# Designing a minibinder against a STAS domain-containing protein from Hymenobacteraceae

Target sequence: MEGRYDKSVQATYLADHTPLVILQGSLDEAYAGTLLNVLHEATPWKSPFILVDFGKIIQVSPTGLRLLLPLISHLQAQKKNLVLFNLRKDIHEVVSSSGFDSLVVIKPTFQDALQYVQLPPKFA

Starting binder sequence: MSRELRIAMRRAISYIRRLRSGKVDEDTAEILNFLLQSNIHTIARLTGMSNDEALRAMERLAQ

Structure prediction before any mutation:
């Protein structure tokens, strides 16, 4: 991880095998392509969720979000969802104003995201 | 009417209105169209309508 700055995408797995993807830089056209490649190589084990840390994202464009739609469609077909967290307020506003927040789960912090993915689904 | 159907209809109508407003950029419009189609598929499934019928019904309600 050391020695790299700007526009990196990193993937690791938590102890329960939930993928954690850490983003950095600006989510634009080139970044969406890189993110797709990283997620293609990440193998979600038993978790239907992928955690995505936005804490080092400094800018998001509607173009970058639109380019993620094929990924969203692919994940939905596999019954998987993204859980985003640590969004800066202005970044959250872009995600919300584009409607993209209806396609993903957003939590304020890593701890909130962990709680969400570890809770069993409610049953009727 | 089920809660799921009511929510899908409300969302579809909202997205149609935003798309008609002329105040969204092309990238946002594509995201909204993606969302609209998802809710139209839900409405069609829950009502027995075709996707085209569900879309036209929501377009009429969004006027």
């Amino acid at each position: 991880m050391e020695g790299r700055y700007d526009k990196s995408v990193q993937a690791t797995y938590l102890a329960d095998h939930t993928p954690l993807v850490i983003l950095q830089g600006s989510l634009d056209e080139a970044y969406a392509g890189t993110l797709l490649n990283v997620l293609h190589e990440a193998t979600p084990w038993k978790s239907p969720f992928i955690l995505v840390d936005f804490g080092k994202i400094i800018q998001v464009s509607p173009t970058g979000l639109r380019l993620l739609l094929p990924l969203i469609s692919h994940l939905q077909a596999q019954k998987k969802n993204l859980v985003l967290f640590n969004l800066r307020k202005d970044i959250h506003e872009v995600v919300s104003s584009s409607g993209f927040d209806s396609l993903v789960v957003i939590k304020p912090t890593f701890q909130d995201a962990l709680q969400y993915v570890q809770l069993p689904p409610k049953f009727a | 009417m089920s809660r799921e159907l009511r929510i899908a209809m409300r969302r579809a109508i909202s997205y149609i209105r935003r798309l008609r407003s002329g105040k969204v950029d092309e990238d946002t419009a594509e995201i909204l169209n993606f969302l609209l189609q998802s809710n139209i598929h839900t409405i069609a499934r829950l009502t027995g309508m075709s996707n085209d019928e569900a879309l036209r019904a929501m377009e009429r309600l969004a006027q």

All structures and changes in binding described here are computational predictions, not measurements.

## T28->I

With T28->I in helix 2 of the binder, predicted binding is essentially unchanged. The threonine rests against target S98, and isoleucine keeps that contact while also reaching target P62. A nonpolar side chain suits a proline ring, but the added contact brings no clear benefit here. The starting design remains the current lead, the design from which each mutant is made and against which it is judged.

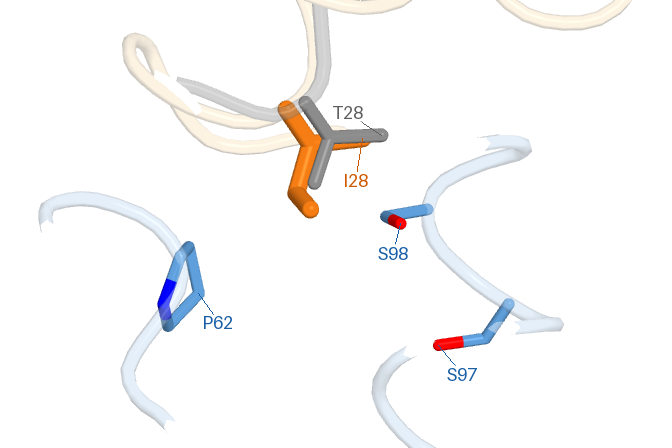
Binder T28->I near target P62, S97 and S98, with the old side chain gray, the new one orange and target residues blue. Here and below, any dashes link polar atoms that lie close in one sampled model; only those that persist from model to model count as bonds in the text.

## Y15->F and I31->V

Combining Y15->F with I31->V gives a poorer predicted binder. In the current lead, Y15 on helix 1 only grazes target S102, while I31 on helix 2 sits against target L65, R66 and S98. The replacements remove a hydroxyl and a methyl-sized piece of packing surface, respectively. The mutant cannot be placed reliably on the target, so neither loss can be singled out, and the pair is dropped.

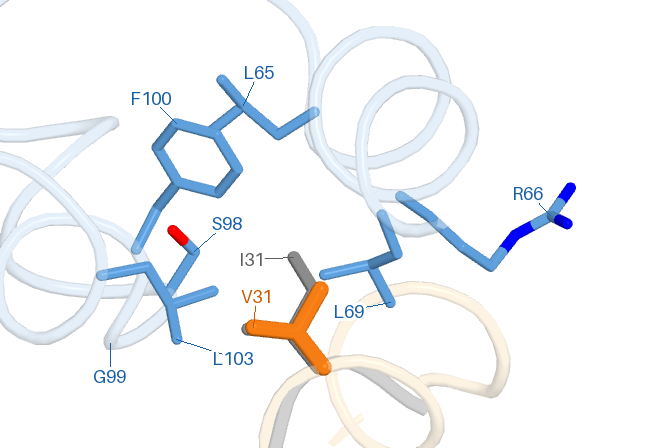
Binder I31->V, laid onto the earlier pose, near target L65, R66, L69 and S98.

## E30->T and I31->V

The modelled interaction gets weaker with E30->T and I31->V. These neighbors on helix 2 both lie against target R66, and both become shorter, with position 30 also losing its charge. The arginine may be left less well covered, although the mutant's pose is too uncertain to confirm it. The current lead is unchanged.

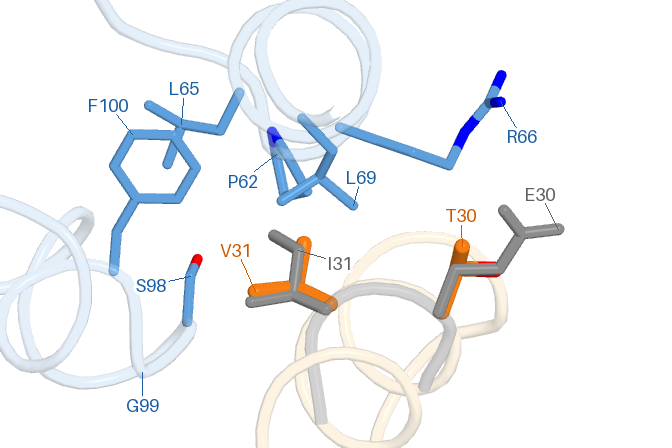
Binder I31->V and E30->T near target P62, L65, R66 and S98.

## R11->K and E30->V

Together, R11->K and E30->V are predicted to be helpful, and this mutant becomes the current lead. Position 11, on helix 1, has no consistent target contact as either arginine or lysine. Binder E30 lies against target R66 without forming a salt bridge, and valine preserves the contact, plausibly by meeting the hydrocarbon part of the arginine side chain. Elsewhere, binder Y15 gains a hydrogen bond to target S102. The benefit cannot be assigned to either replacement alone.

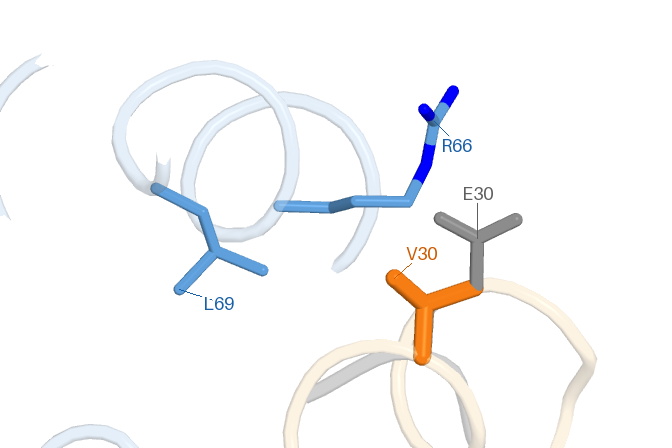
Binder E30->V beside target R66 and L69.

## D27->K and F34->K

The mutant carrying D27->K and F34->K is a far poorer predicted binder and is discarded. Binder D27, on helix 2, nestles against target P62, T63 and R66, with a hydrogen bond to T63 and a salt bridge to R66. Two turns along, F34 meets target L69, S73 and L103. No dependable pose emerges, but the chemistry suggests two problems: one lysine would face a like charge, and the other would bring charge onto a largely nonpolar patch.

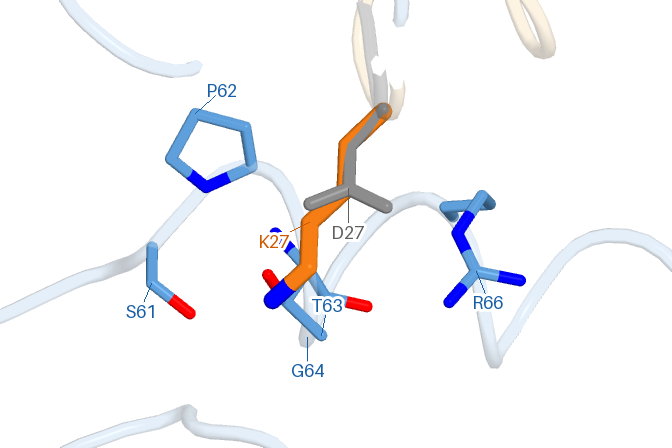
Binder D27->K, laid onto the earlier pose, near target P62, T63 and R66.

## D27->E and V30->E

D27->E with V30->E is predicted to be very harmful, and the current lead stands. Both positions touch target R66, so glutamates might seem natural partners, yet the mutant has no well-defined binding mode. The extra methylene at position 27 may carry the carboxylate past the spot where aspartate engages both target T63 and R66. The return to glutamate at position 30, which the starting design accommodated, may also contribute.

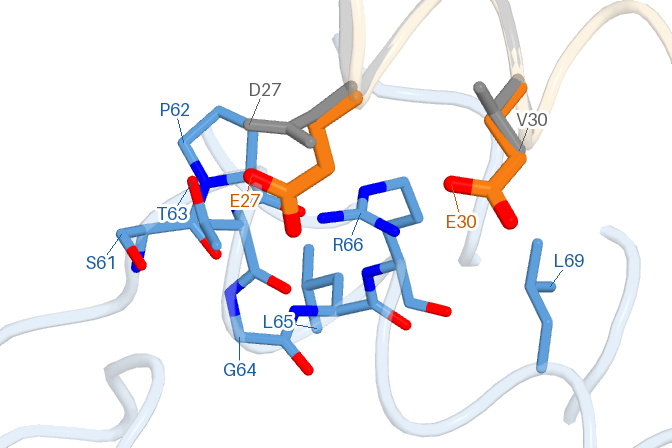
Binder D27->E and V30->E, laid onto the earlier pose, near target P62, T63, R66 and L69.

## D27->L and L35->N

With D27->L and L35->N, the modelled interaction gets much weaker, and neither is kept. Leucine resembles aspartate in shape but can supply neither the hydrogen bond to target T63 nor the salt bridge to R66. Binder L35, on helix 2, lies against target G99, S102 and L103, where an amide could be partly buried without good partners. Both explanations are tentative because the mutant's placement is unresolved.

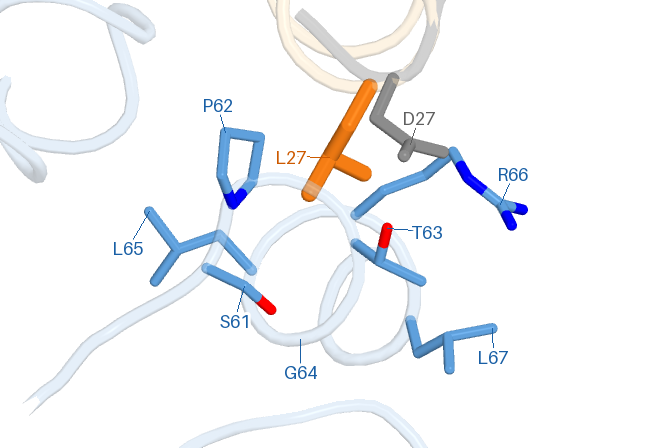
Binder D27->L, laid onto the earlier pose, near target P62, T63 and R66.

## R18->Q and I31->V

A much poorer predicted binder results from R18->Q and I31->V, so the current lead is retained. Binder R18 reaches from helix 1 to hydrogen-bond with the backbone of target S97, which the shorter glutamine may not manage. No reliable pose is available to check this. All three mutants with I31->V have now fared poorly, which casts suspicion on the valine without isolating its effect.

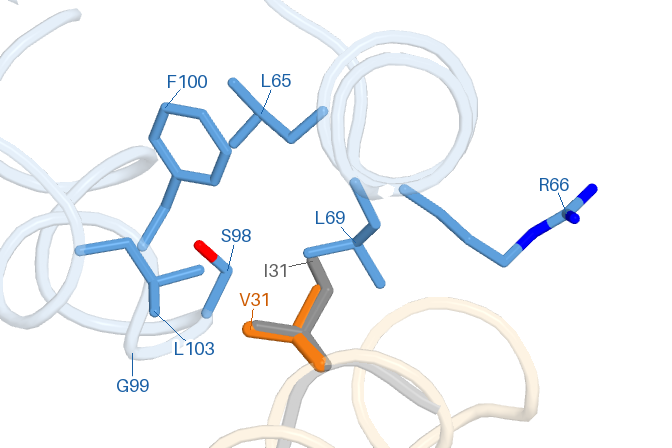
Binder I31->V, laid onto the earlier pose, near target L65, R66, S98 and F100.

## T28->I and H41->R

The modelled interaction gets stronger with T28->I and H41->R, and both pass into the current lead. Isoleucine again adds target P62 to the contact with S98. Position 41, farther along helix 2, makes no lasting target contact before or after. Meanwhile, binder D25 loses touch with target P62, and binder L35 with target S102.

The contacts do not readily explain the gain. T28->I alone was neutral in the starting design, so the difference could reflect an indirect effect of R41, the changed background, or the combination.

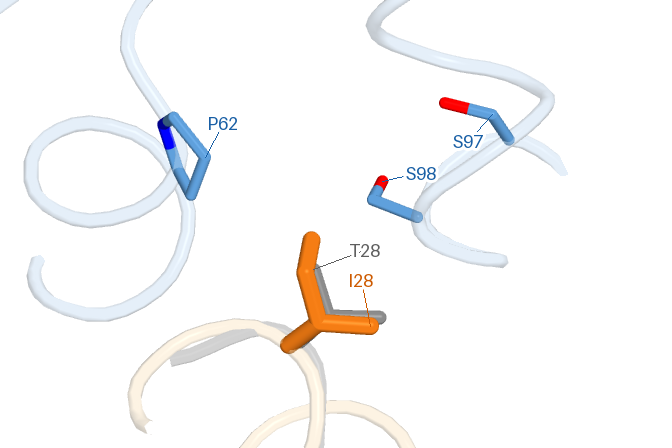
Binder T28->I near target P62, S97 and S98.

## L35->A

The single replacement L35->A gives a far better predicted binder, which becomes the current lead. Leucine touches target G99 and L103, whereas alanine touches only G99. The more telling changes occur around it: binder K11 forms a salt bridge with target D101, binder Y15 settles against target G99, and binder I31 reaches target F100. Binder F34 gives up its contacts with target I72 and S73.

Glycine has no side chain, so a partner can come very close to the target backbone at G99. Leucine probably acts as a spacer, and shrinking it lets both binder helices seat more closely around this loop. A smaller residue can thus improve a predicted interface while making less contact itself.

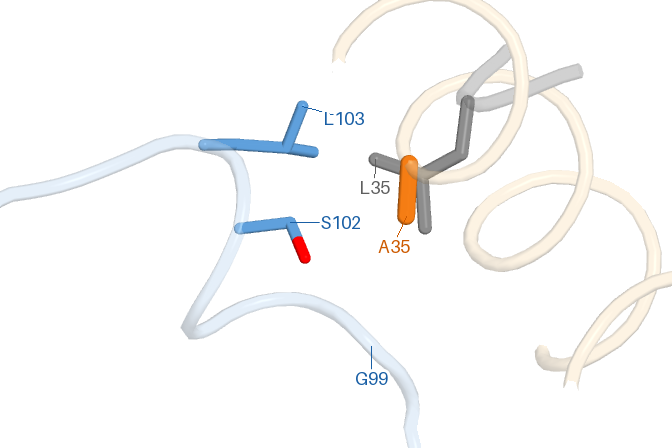
Binder L35->A facing target G99, S102 and L103.

## K11->F and D27->E

The pairing of K11->F and D27->E is predicted to be strongly harmful and is not carried forward. Phenylalanine cannot reproduce the salt bridge from binder K11 to target D101, and glutamate again lengthens the side chain facing target T63 and R66. The mutant finds no convincing pose, perhaps because charge pairs on both binder helices are disturbed at once.

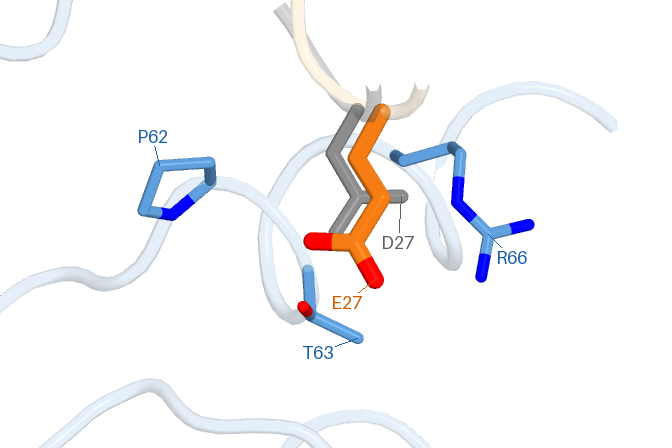
Binder D27->E, laid onto the earlier pose, near target P62, T63 and R66.

## I31->A and N39->H

I31->A with N39->H makes a much poorer predicted binder, leaving the current lead in place. Binder I31 now fits among target L65, R66, S98 and F100, a space alanine is too small to fill. Binder N39, on helix 2, hydrogen-bonds to target S102, and a histidine ring may not match that geometry. With the pose uncertain, the share of each replacement is unknown.

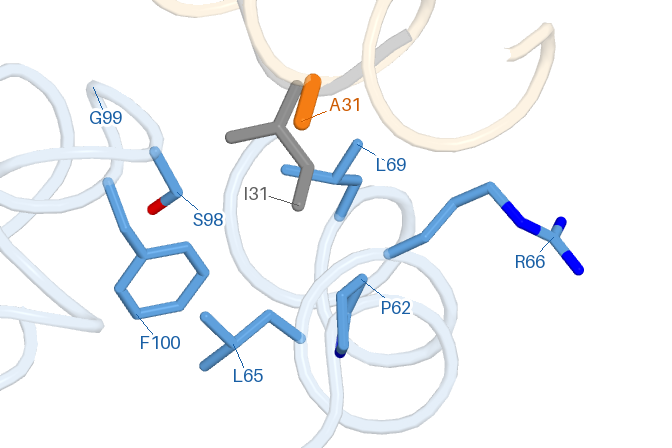
Binder I31->A, laid onto the earlier pose, near target L65, R66, S98 and F100.

## K11->L and F34->R

For K11->L and F34->R, the modelled interaction gets far weaker, and the mutant is rejected. The binder adopts a different pose. Position 11 exchanges its salt bridge with target D101 for contact with target N81, and position 34 leaves target L69 and L103 to hydrogen-bond with S73. Putting a nonpolar residue opposite a charge, and a charge opposite leucines, probably makes the original arrangement unfavorable.

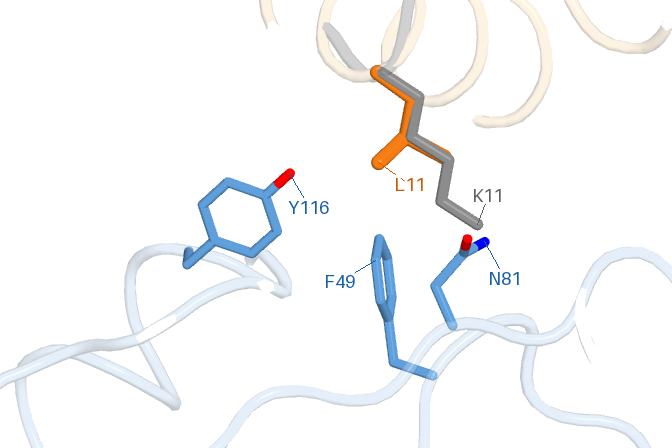
Binder K11->L, with the old binder laid onto the new pose, near target F49, N81 and Y116.

## A35->V

On its own, A35->V is predicted to be very harmful, so alanine stays. Valine touches target L103 instead of G99. Binder K11 loses its salt bridge to target D101, binder Y15 leaves target G99, and binder S38 loses its hydrogen bond to the backbone of target S102. Binder F34 returns to target I72 and S73.

This largely reverses the rearrangement seen with L35->A and supports the spacer explanation. Even valine appears too bulky for a close approach to the loop.

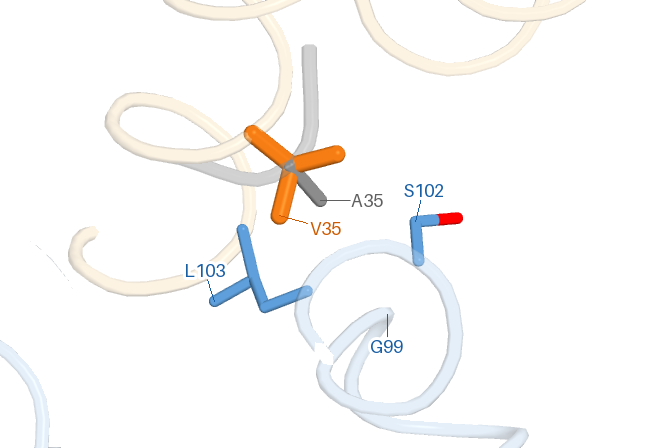
Binder A35->V facing target G99, S102 and L103.

## K11->R and I28->E

A poorer predicted binder comes from K11->R and I28->E, and neither is adopted. Arginine keeps the salt bridge to target D101 and adds contact with S102, while binder I31 gains contact with target P62. Glutamate at position 28 still touches target P62 but loses S98. That loss, with a charge placed beside the proline, makes I28->E the likelier cause, although the two replacements are not separated.

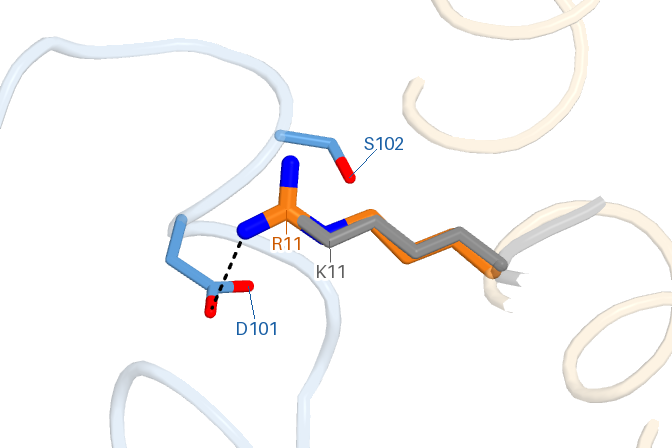
Binder K11->R beside target D101 and S102.

## I31->A

With I31->A alone, the modelled interaction gets much weaker, and isoleucine is retained. Alanine keeps target S98 and picks up L69, but loses L65, R66 and F100. New contacts from binder D25 to target P62 and from binder A35 to target L103 do not compensate. Unlike position 35, this site seems to need bulk to fill a largely hydrophobic hollow, in keeping with the poor showing of the I31->V mutants.

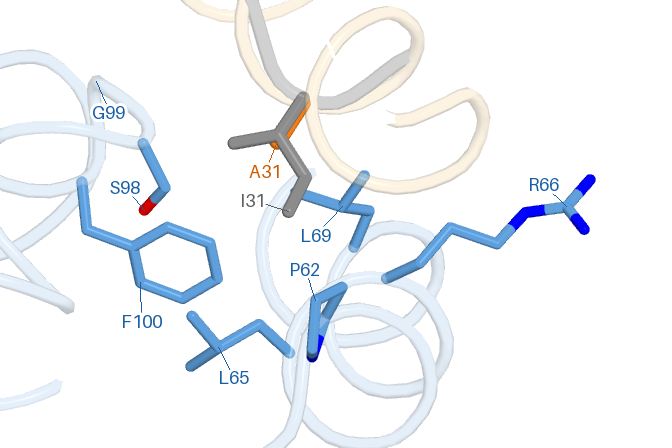
Binder I31->A near target L65, R66, L69, S98 and F100.

## I28->F

The replacement I28->F is predicted to be harmful, and the current lead keeps its isoleucine. Both side chains touch target P62 and S98, so the contacts alone do not explain the decline. The rigid aromatic ring may simply fit less comfortably than the smaller threonine or isoleucine.

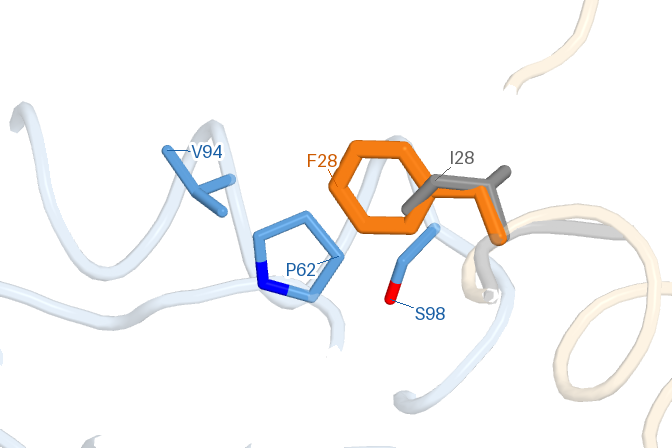
Binder I28->F near target P62, V94 and S98.

## I28->E and A35->N

The mutant with I28->E and A35->N is a far poorer predicted binder and is set aside. Glutamate again puts charge where isoleucine meets target P62 and S98, while asparagine adds bulk and polarity opposite target G99. No trustworthy pose is obtained, but the sensitivity of position 35 to valine suggests that crowding contributes.

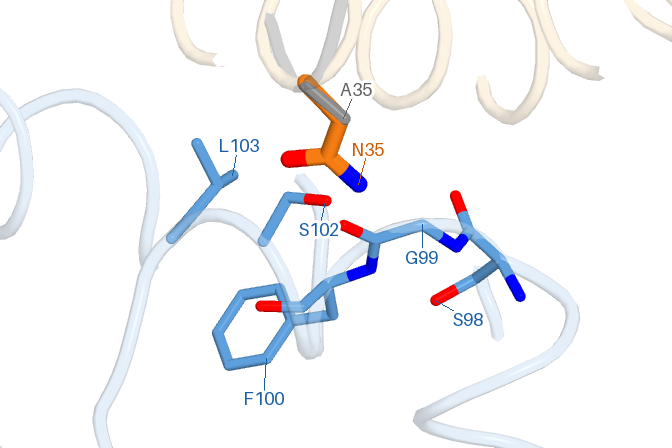
Binder A35->N, laid onto the earlier pose, near target G99, S102 and L103.

## R18->M and F34->M

Taken together, R18->M and F34->M are predicted to be harmless but offer no clear gain, so the current lead stays. M18 loses the hydrogen bond to the backbone of target S97 and only brushes that residue. M34 keeps target L69 and L103 and extends to I72 and S73. Binder I31, L32 and A35 also gain contact with target L69, S98 and L103, respectively. The added packing may offset the lost bond, or both replacements may matter little.

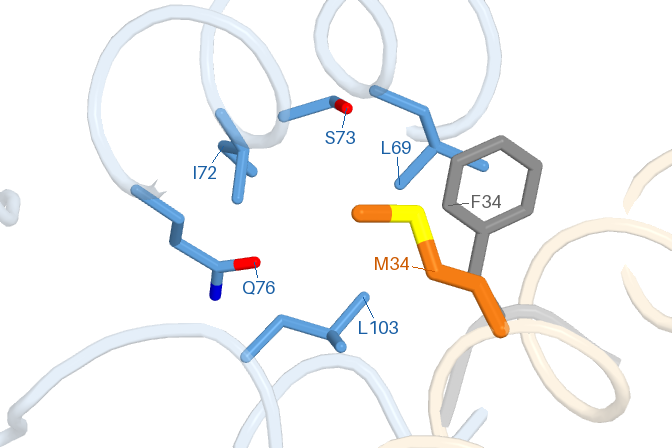
Binder F34->M near target L69, I72, S73 and L103.

## The final design

The best design overall is the lead obtained with L35->A, which also carries R11->K, T28->I, E30->V and H41->R. It is a far better predicted binder than the starting design, and its interface is modelled with confidence.

Final binder sequence: MSRELRIAMRKAISYIRRLRSGKVDEDIAVILNFALQSNIRTIARLTGMSNDEALRAMERLAQ

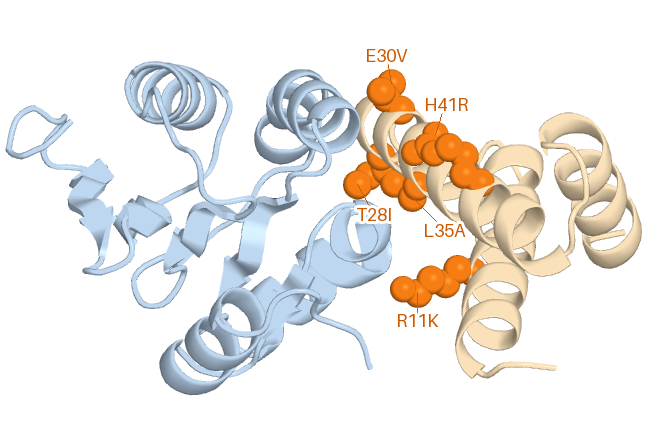
The final complex, with the target pale blue, the binder pale orange and side chains that differ from the start as orange spheres.

## What this target wants from a binder

The predictions favor a helix that is bulky in one place and very small a turn later. The clearest evidence, from single replacements, supports isoleucine at binder position 31, against target L65, R66, S98 and F100, and alanine at 35, opposite target G99. Shrinking the first or enlarging the second is expected to weaken binding sharply.

Around this core, the predictions favor uncharged packing residues on the binder: isoleucine at 28 against target P62 and S98, valine at 30 along target R66, and phenylalanine or possibly methionine at 34 against target L69 and L103. Phenylalanine at 28 is disfavored. Glutamate at 28 and positive charge at 34 also look best avoided, though they appear only in double mutants.

Polar contacts complete the modelled interface. Binder D27 pairs with target T63 and R66, and every mutant that changes it fares much worse, even with glutamate, although each carries a second replacement. A positive residue at binder position 11 suits target D101, and binder Y15, S38 and N39 hydrogen-bond to target S102. The bond from binder R18 to target S97 appears dispensable in at least one combination. Above all, the predictions favor keeping the hollow at position 31 filled while leaving the binder room to lie close against the target's G99 loop.